Q: The target is a Sphingomonas lysozyme inhibitor LprI-like N-terminal domain-containing protein.

Target sequence: MRRVILIAGALSAAPAAAQSASDYRAADTQLNAAYRTVMARMQQIDRGTKPSDLPAPERSGPTYAQALLASQRAWLAYRDANCRAFSYEYRGGSAQGLSNRVCLTRVTRARTAELRQMQSIFAPK

Starting minibinder: SSEEKLKKMSDKELKELLKKLIKGDPESKKFVNYLAKLFPDYGIDEDTVGSYQEMFIDEIREILKSR

Folding the sequences together gives this model.
Amino acid sequence: MRRVILIAGALSAAPAAAQSASDYRAADTQLNAAYRTVMARMQQIDRGTKPSDLPAPERSGPTYAQALLASQRAWLAYRDANCRAFSYEYRGGSAQGLSNRVCLTRVTRARTAELRQMQSIFAPK
Amino acid sequence: SSEEKLKKMSDKELKELLKKLIKGDPESKKFVNYLAKLFPDYGIDEDTVGSYQEMFIDEIREILKSR
Repeated sequence: MRRVILIAGALSAAPAAAQSASDYRAADTQLNAAYRTVMARMQQIDRGTKPSDLPAPERSGPTYAQALLASQRAWLAYRDANCRAFSYEYRGGSAQGLSNRVCLTRVTRARTAELRQMQSIFAPK
Repeated sequence: SSEEKLKKMSDKELKELLKKLIKGDPESKKFVNYLAKLFPDYGIDEDTVGSYQEMFIDEIREILKSR
């Protein structure tokens, strides 16, 4: 069983790699769509925000768009570092790339959910 | 950081880079290698390039707005 399944599992590694690439591509597409939607909304809020709408400390702080951008920059750095660490289960092995991509897909989907929550929070009334 | 590197660029350089980013095909090895070389600290590859591409576009736009 296990030795035969390992041989069959090795032959199935190419289909798993193709599926993982397809899964990640779909996750990346959904992330970018969610990010663009929230960014457009943040920019709209910024266009409607006068300095007099803000207390003095906030006038020198980041705009809504700048805050989202900083969040996305930090998240990208986190995702890539985190998934590199997860991929070290197979460090230097043939499964490392697949392990990394599976992690990228999982973390990317979680971020998309966060961005959609943010979209809801900042939606026009 | 990408923010500090981009802020040091002139408006001309930023507009040229923005044009390349908007046109860039995330499936193009040439484009992926170009960005990976420009921002070597980010581990940009065929899987991750698309998200960085989107982020850099917005970063450049925000910088240009502030000038």

A: Every structure and outcome here comes from computational prediction, with no laboratory measurement.

Q: How do the binder changes Lys29Glu and Lys37Glu alter recognition of the target?

A: Predicted recognition is essentially unchanged, so the starting design remains the current lead. Both positions lie in helix 3 and make no lasting target contact with either charge, although binder Asp58 loses its packing against target Met39.

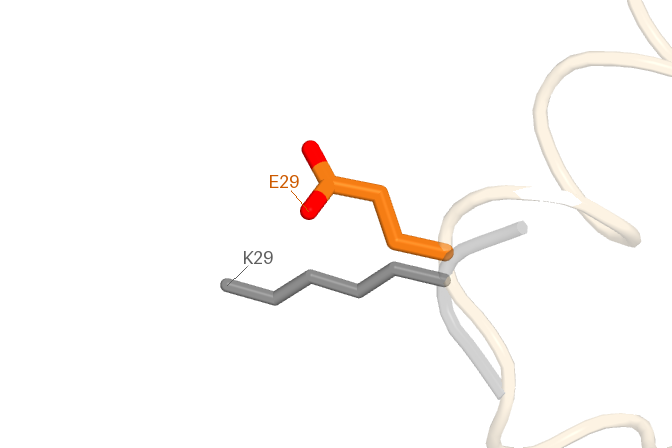
Lys29Glu, with the old side chain gray and the new one orange; target residues, blue in close-ups, are too distant to appear. In every panel, a dashed line is a polar contact in that particular model; the text goes by what most predictions agree on, which may be fewer bonds.

Q: Claim: the variant with Tyr52Ile and Met55Thr binds better than the current lead. Agree or disagree?

A: Disagree; it is predicted to bind worse. In binder helix 4, Tyr52 rests against target Leu76 and Asp80 and hydrogen-bonds to the latter. Isoleucine, shorter and without a hydroxyl, only grazes them. Binder Thr55 keeps methionine's contacts with target Leu69 and Leu76 and adds Gln72 and Arg73, so losing tyrosine seems the likelier cause.

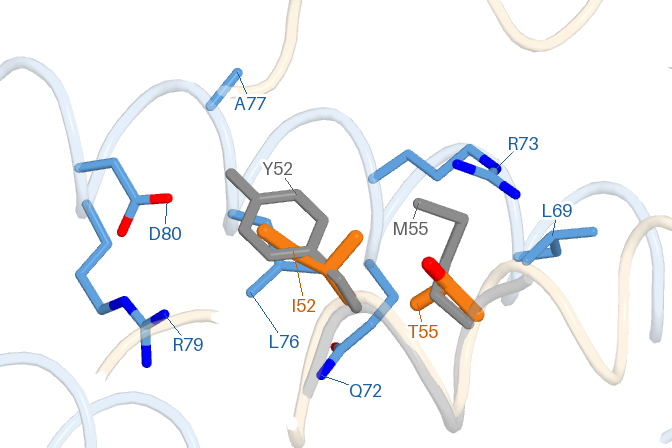
Tyr52Ile and Met55Thr beside target Leu69, Arg73, Leu76 and Asp80.

Q: Is there any binding benefit from Asp11Thr and Lys12Glu?

A: No benefit and no harm are predicted, and neither is kept. These helix 2 positions do not engage the target before or after.

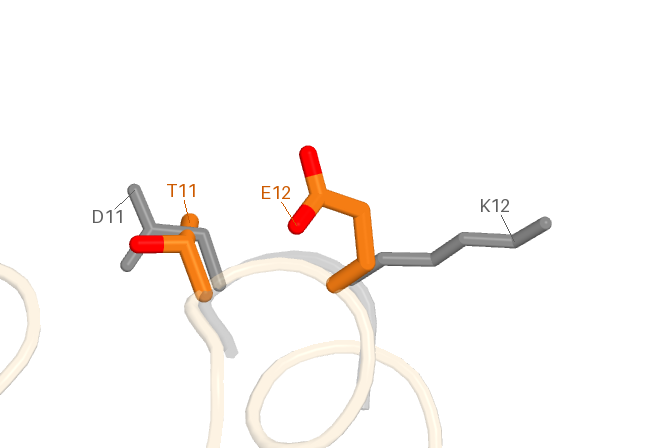
Asp11Thr and Lys12Glu, with no target residue near enough to draw.

Q: Say Glu59Leu and Glu62Lys go into the binder. Gain, loss or no real change?

A: A predicted loss. Both helix 4 glutamates lie against target Leu69, and Glu59 forms a salt bridge with target Arg73. Leucine touches that arginine but cannot pair with its charge, while lysine only brushes target Gln66 and Leu69. Either change could be responsible.

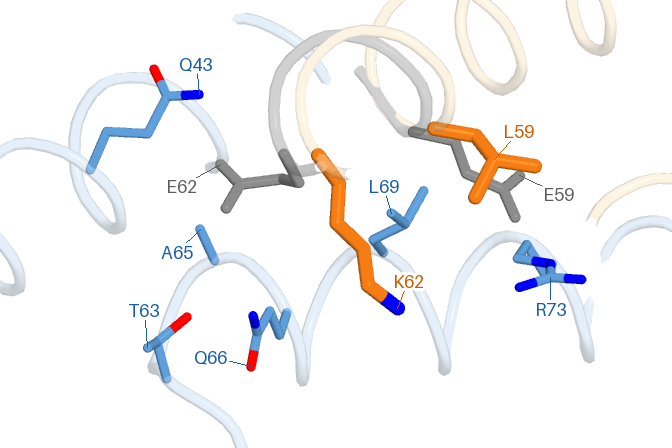
Glu59Leu and Glu62Lys near target Gln66, Leu69 and Arg73.

Q: Are Glu54His, Glu59Met and Glu62Gly together expected to enhance or reduce affinity?

A: They are expected to reduce it. Binder His54, also in helix 4, still touches target Asn32 but lacks glutamate's salt bridge to target Arg36. Binder Met59 trades the bridge to target Arg73 for packing, and binder positions 55, 59 and 62 all lose target Leu69. Both charge pairing and packing may matter here.

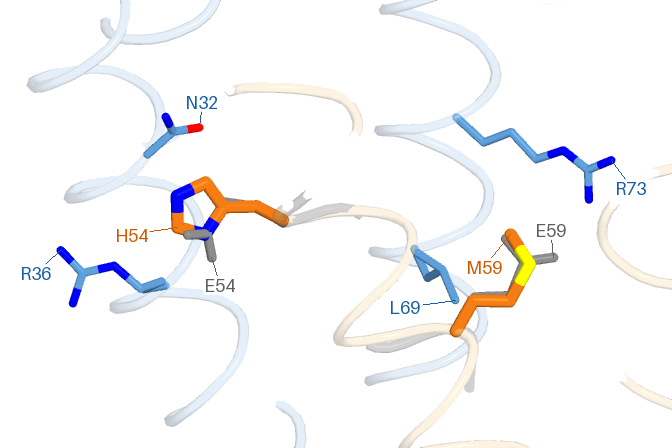
Glu54His and Glu59Met with target Asn32, Arg36, Leu69 and Arg73.

Q: What do Glu54His and Glu62Pro do to recognition?

A: Predicted recognition worsens sharply. Histidine lies against target Asn32 and Arg36 without the salt bridge, and binder Pro62 and Met55 both lose target Leu69. Proline lacks the backbone hydrogen that a helix relies on, so it may distort helix 4.

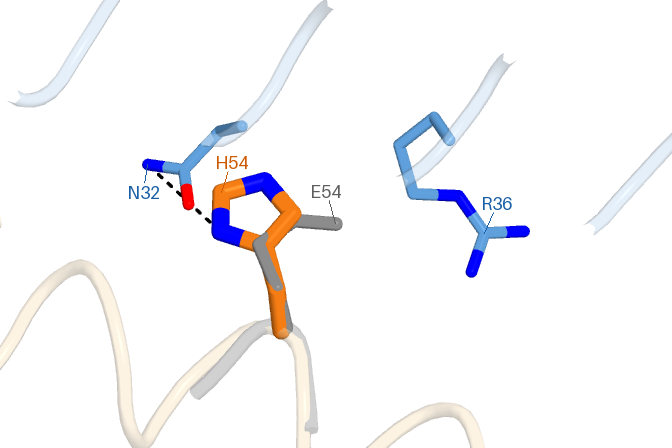
Glu54His beside target Asn32 and Arg36.

Q: Claim: Asp47Glu, Asp58Glu and Glu59Gln make a better binder. Agree or disagree?

A: Disagree; modelled binding is worse. At binder loop position 47, glutamate keeps the salt bridge to target Arg101 but loses the packing and backbone hydrogen bond with target Tyr24. In helix 4, Glu58 loses aspartate's hydrogen bond to target Tyr35, and neutral Gln59 loses the bridge to target Arg73. Side-chain length may count as well as charge.

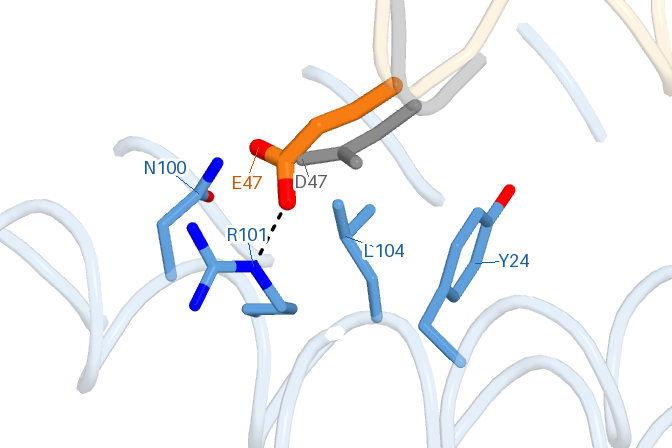
Asp47Glu with target Tyr24, Arg101 and Leu104.

Q: Do Ser2Leu and Asp58Glu bring any binding benefit?

A: None; the pair is a predicted liability. In helix 1, Ser2 only grazes target Arg73, and leucine makes no lasting contact. Binder Glu58 again touches target Tyr35 and Met39 without the hydrogen bond, and binder Met55 loses target Leu69. New hydrogen bonds from binder Ser51 and Glu62 apparently fail to compensate.

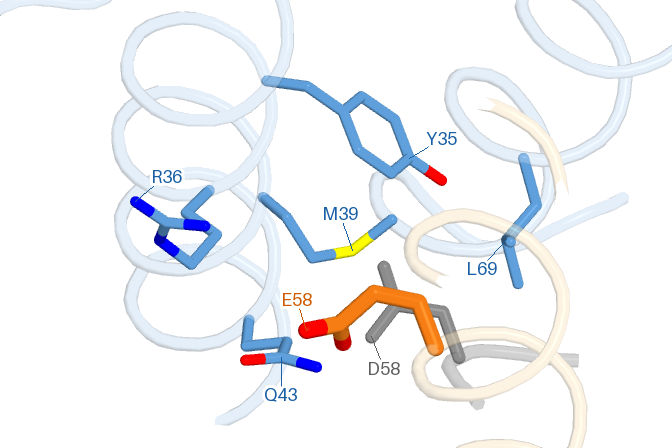
Asp58Glu near target Tyr35, Met39 and Leu69.

Q: Should Lys15Glu, Glu27Asn and Gly43Asn enhance or reduce affinity?

A: They are expected to enhance it, and this variant becomes the current lead. In a binder loop, Asn43 reaches target Asp80 and hydrogen-bonds to target Arg84, where glycine made no lasting contact. Neighbouring Tyr42 now meets target Arg73. Neither Glu15 in helix 2 nor Asn27 in a loop engages the target, so Asn43 is a plausible contributor, though its effect is not isolated.

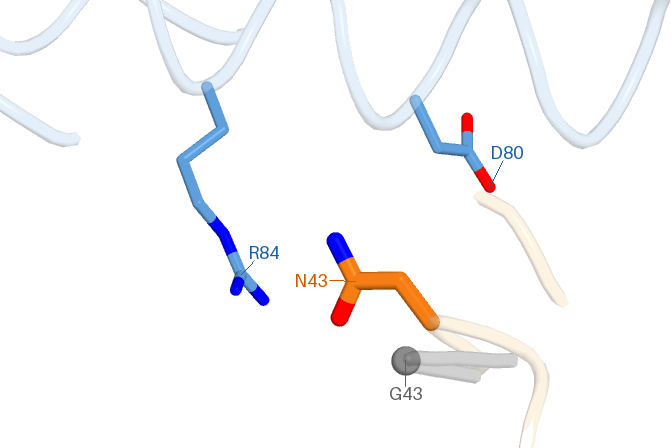
Gly43Asn beside target Asp80 and Arg84.

Q: Say Asn43Asp, Thr48Val and Glu59Tyr go into this new lead. Gain, loss or no real change?

A: A large predicted loss. Binder Asp43 forms a salt bridge with target Arg84, and Val48 in helix 4 sits more firmly than threonine against target Asp80 and Leu104. However, binder Tyr59 gives up the bridge to target Arg73, and binder Asp47 loses packing with target Tyr24. The new aspartate might also repel target Asp80.

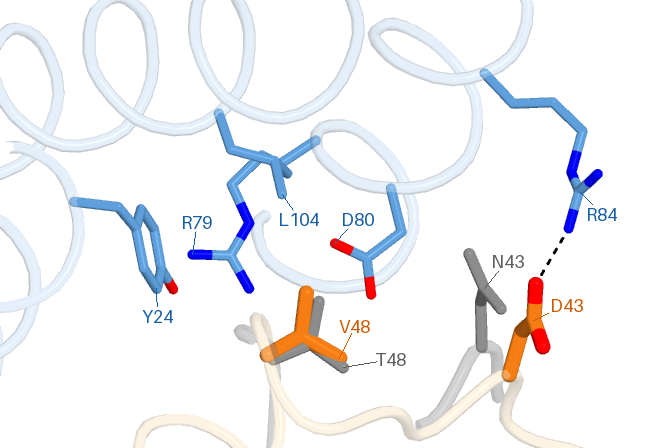
Asn43Asp and Thr48Val with target Tyr24, Asp80, Arg84 and Leu104.

Q: How do Tyr52Trp and Glu59Leu affect recognition?

A: It worsens in the prediction. Tryptophan keeps a hydrogen bond to target Asp80 and lies against Leu76 and Ala77, but loses the bond that tyrosine makes to the target's Leu76 backbone in the current lead. Leucine keeps contact with target Leu69 without the Arg73 salt bridge. Either loss could matter.

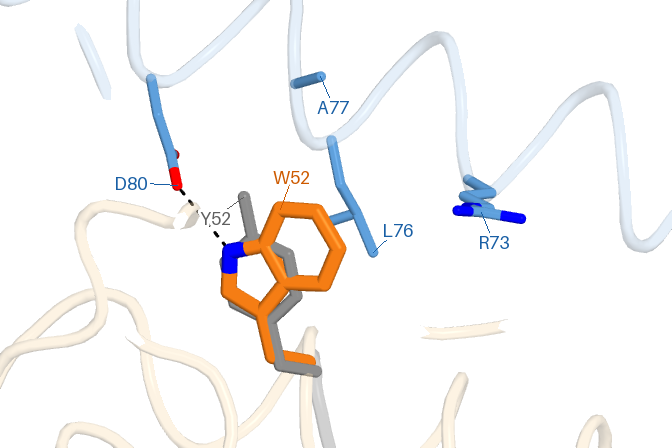
Tyr52Trp beside target Leu76, Ala77 and Asp80.

Q: Claim: Asp47Val, Asp58Met and Glu59Trp improve on the current lead. Agree or disagree?

A: Disagree; computed binding is worse. All three hydrophobic side chains still touch the target, but their positions lose hydrogen bonds to its Tyr24 and Tyr35 and salt bridges to its Arg101 and Arg73. Packing alone seems a poor substitute for that set of polar contacts.

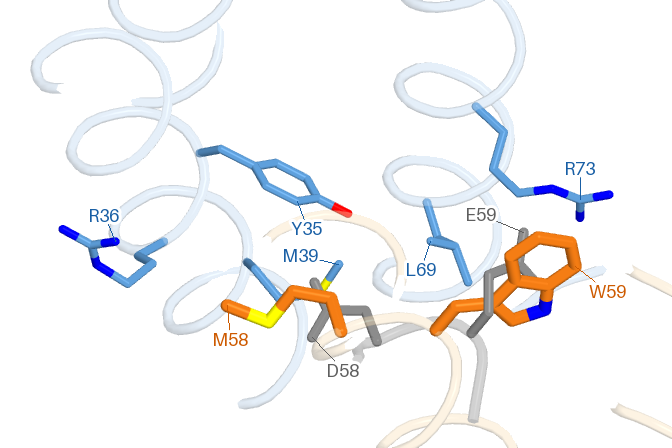
Asp58Met and Glu59Trp with target Tyr35, Arg36, Leu69 and Arg73.

Q: Is there any binding benefit from Ser51Leu and Tyr52Phe?

A: None; they are a severe predicted liability. Both remove hydroxyls from helix 4: serine's bonds to target Asp28, and tyrosine's to target Asp80. That loss, or leucine's bulk, could be the cause, but this variant cannot be placed reliably on the target, so its contacts are unknown.

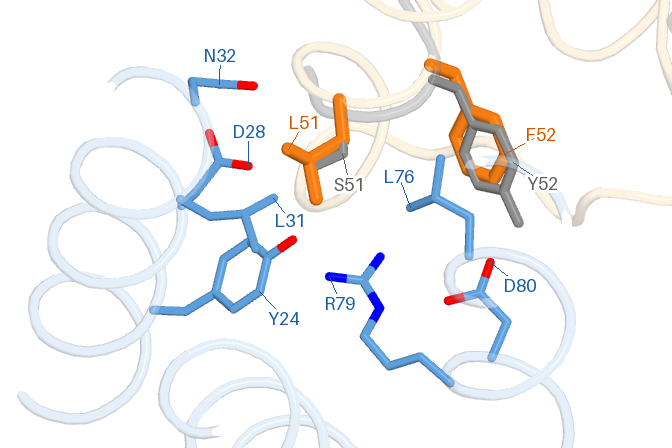
Ser51Leu and Tyr52Phe with target Asp28, Leu76, Arg79 and Asp80.

Q: Suppose the binder takes Glu54His and Asp58Val. Gain, loss or no real change?

A: No real change is predicted, so the current lead stays. Histidine hydrogen-bonds to target Asn32 and Arg36 in place of the salt bridge, and valine keeps the packing against target Tyr35 and Met39 without a hydrogen bond. Neither binder position appears to need a negative charge.

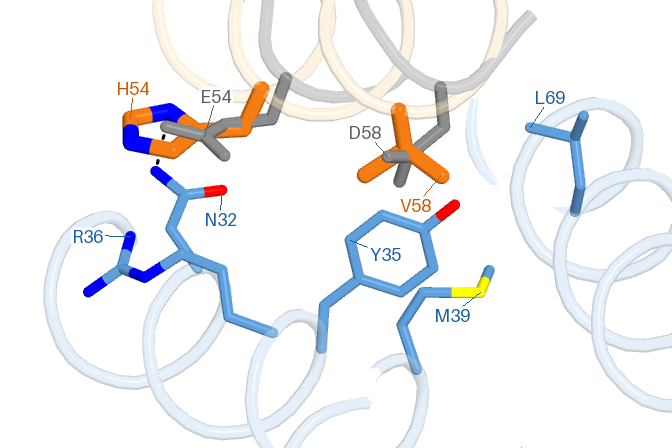
Glu54His and Asp58Val beside target Asn32, Tyr35, Arg36 and Met39.

Q: Are Asn43Phe and Asp58Ser expected to raise or lower affinity?

A: They are expected to raise it, and both join the current lead. Phenylalanine rests against target Asp80 but gives up the hydrogen bond to Arg84. Serine preserves the hydrogen bond to target Tyr35 and the packing with Tyr35 and Met39, using a smaller, neutral side chain. That may let helix 4 settle better, as binder Ser51, Glu54 and Met55 gain contacts with target Arg79, Arg36 and Gln72, respectively. Other contacts disappear, though, and neither change can take sole credit.

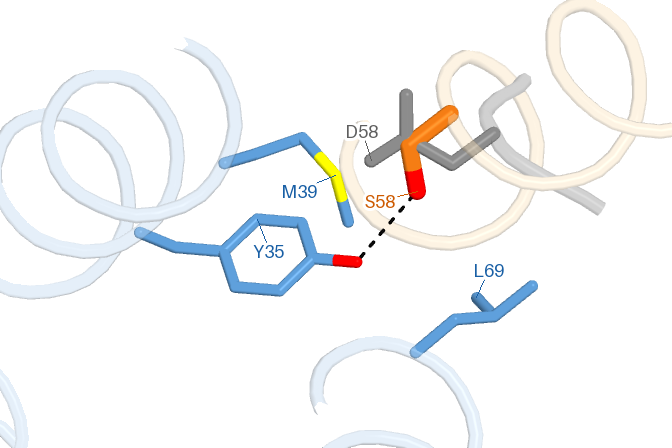
Asp58Ser near target Tyr35, Met39 and Leu69.

Q: How do Tyr42Ile and Glu54Val alter recognition?

A: Predicted recognition improves, making this the current lead. In the binder loop, Tyr42 only brushes target Arg73, and isoleucine makes no lasting contact. Valine keeps glutamate's packing against target Asn32, Tyr35 and Arg36 without the salt bridge. Binder Met55 gains contact with target Arg73, while binder Ser51 loses its bond to target Asp28. These contacts do not clearly explain the gain.

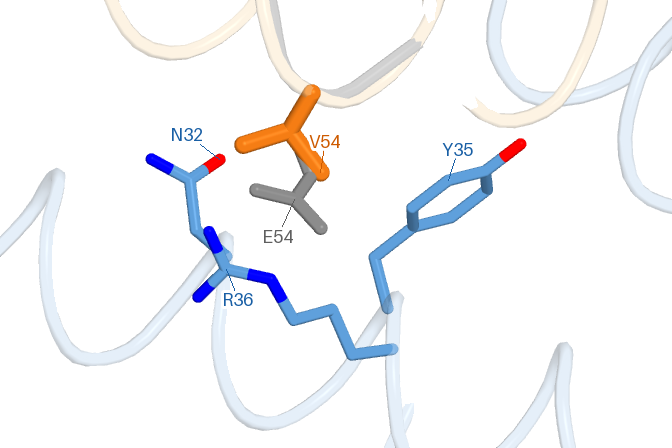
Glu54Val beside target Asn32, Tyr35 and Arg36.

Q: Which design is best overall?

A: That last variant, which is predicted to bind far better than the start. It carries Lys15Glu, Glu27Asn, Tyr42Ile, Gly43Phe, Glu54Val and Asp58Ser.

Final sequence: SSEEKLKKMSDKELEELLKKLIKGDPNSKKFVNYLAKLFPDIFIDEDTVGSYQVMFISEIREILKSR

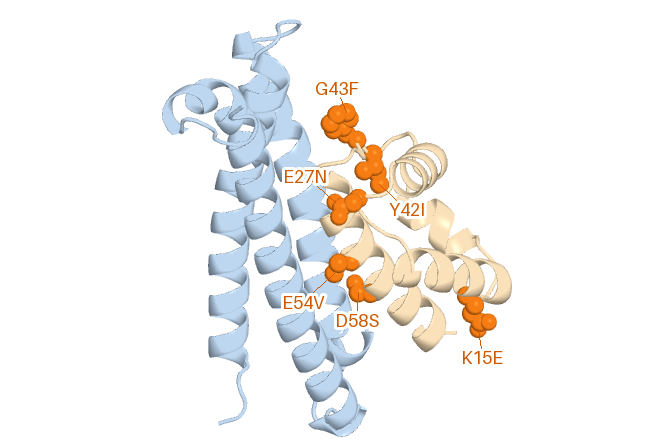
The final complex, with the target pale blue, the binder pale orange and side chains that differ from the start as orange spheres.

Q: What does this target want from a binder?

A: The predictions favor an interface carried by binder helix 4, with Tyr52 and Met55 covering the target's Leu69 and Leu76 patch. Hydroxyls on binder Ser51, Tyr52 and Ser58 bond to target Arg79, Asp80 and Tyr35, respectively. Acidic side chains suit the binder at Asp47, facing target Arg101, and at Glu3 and Glu59, facing target Arg73. Binder Glu62 bonds to target Gln43, while position 54 can be a compact, uncharged valine.

They disfavor replacing binder Glu59: every variant that does so fares worse, though always alongside other changes. With the same caveat, they argue against replacing binder Asp47, Ser51, Tyr52 or Glu62, against long side chains at position 58, and against proline within helix 4.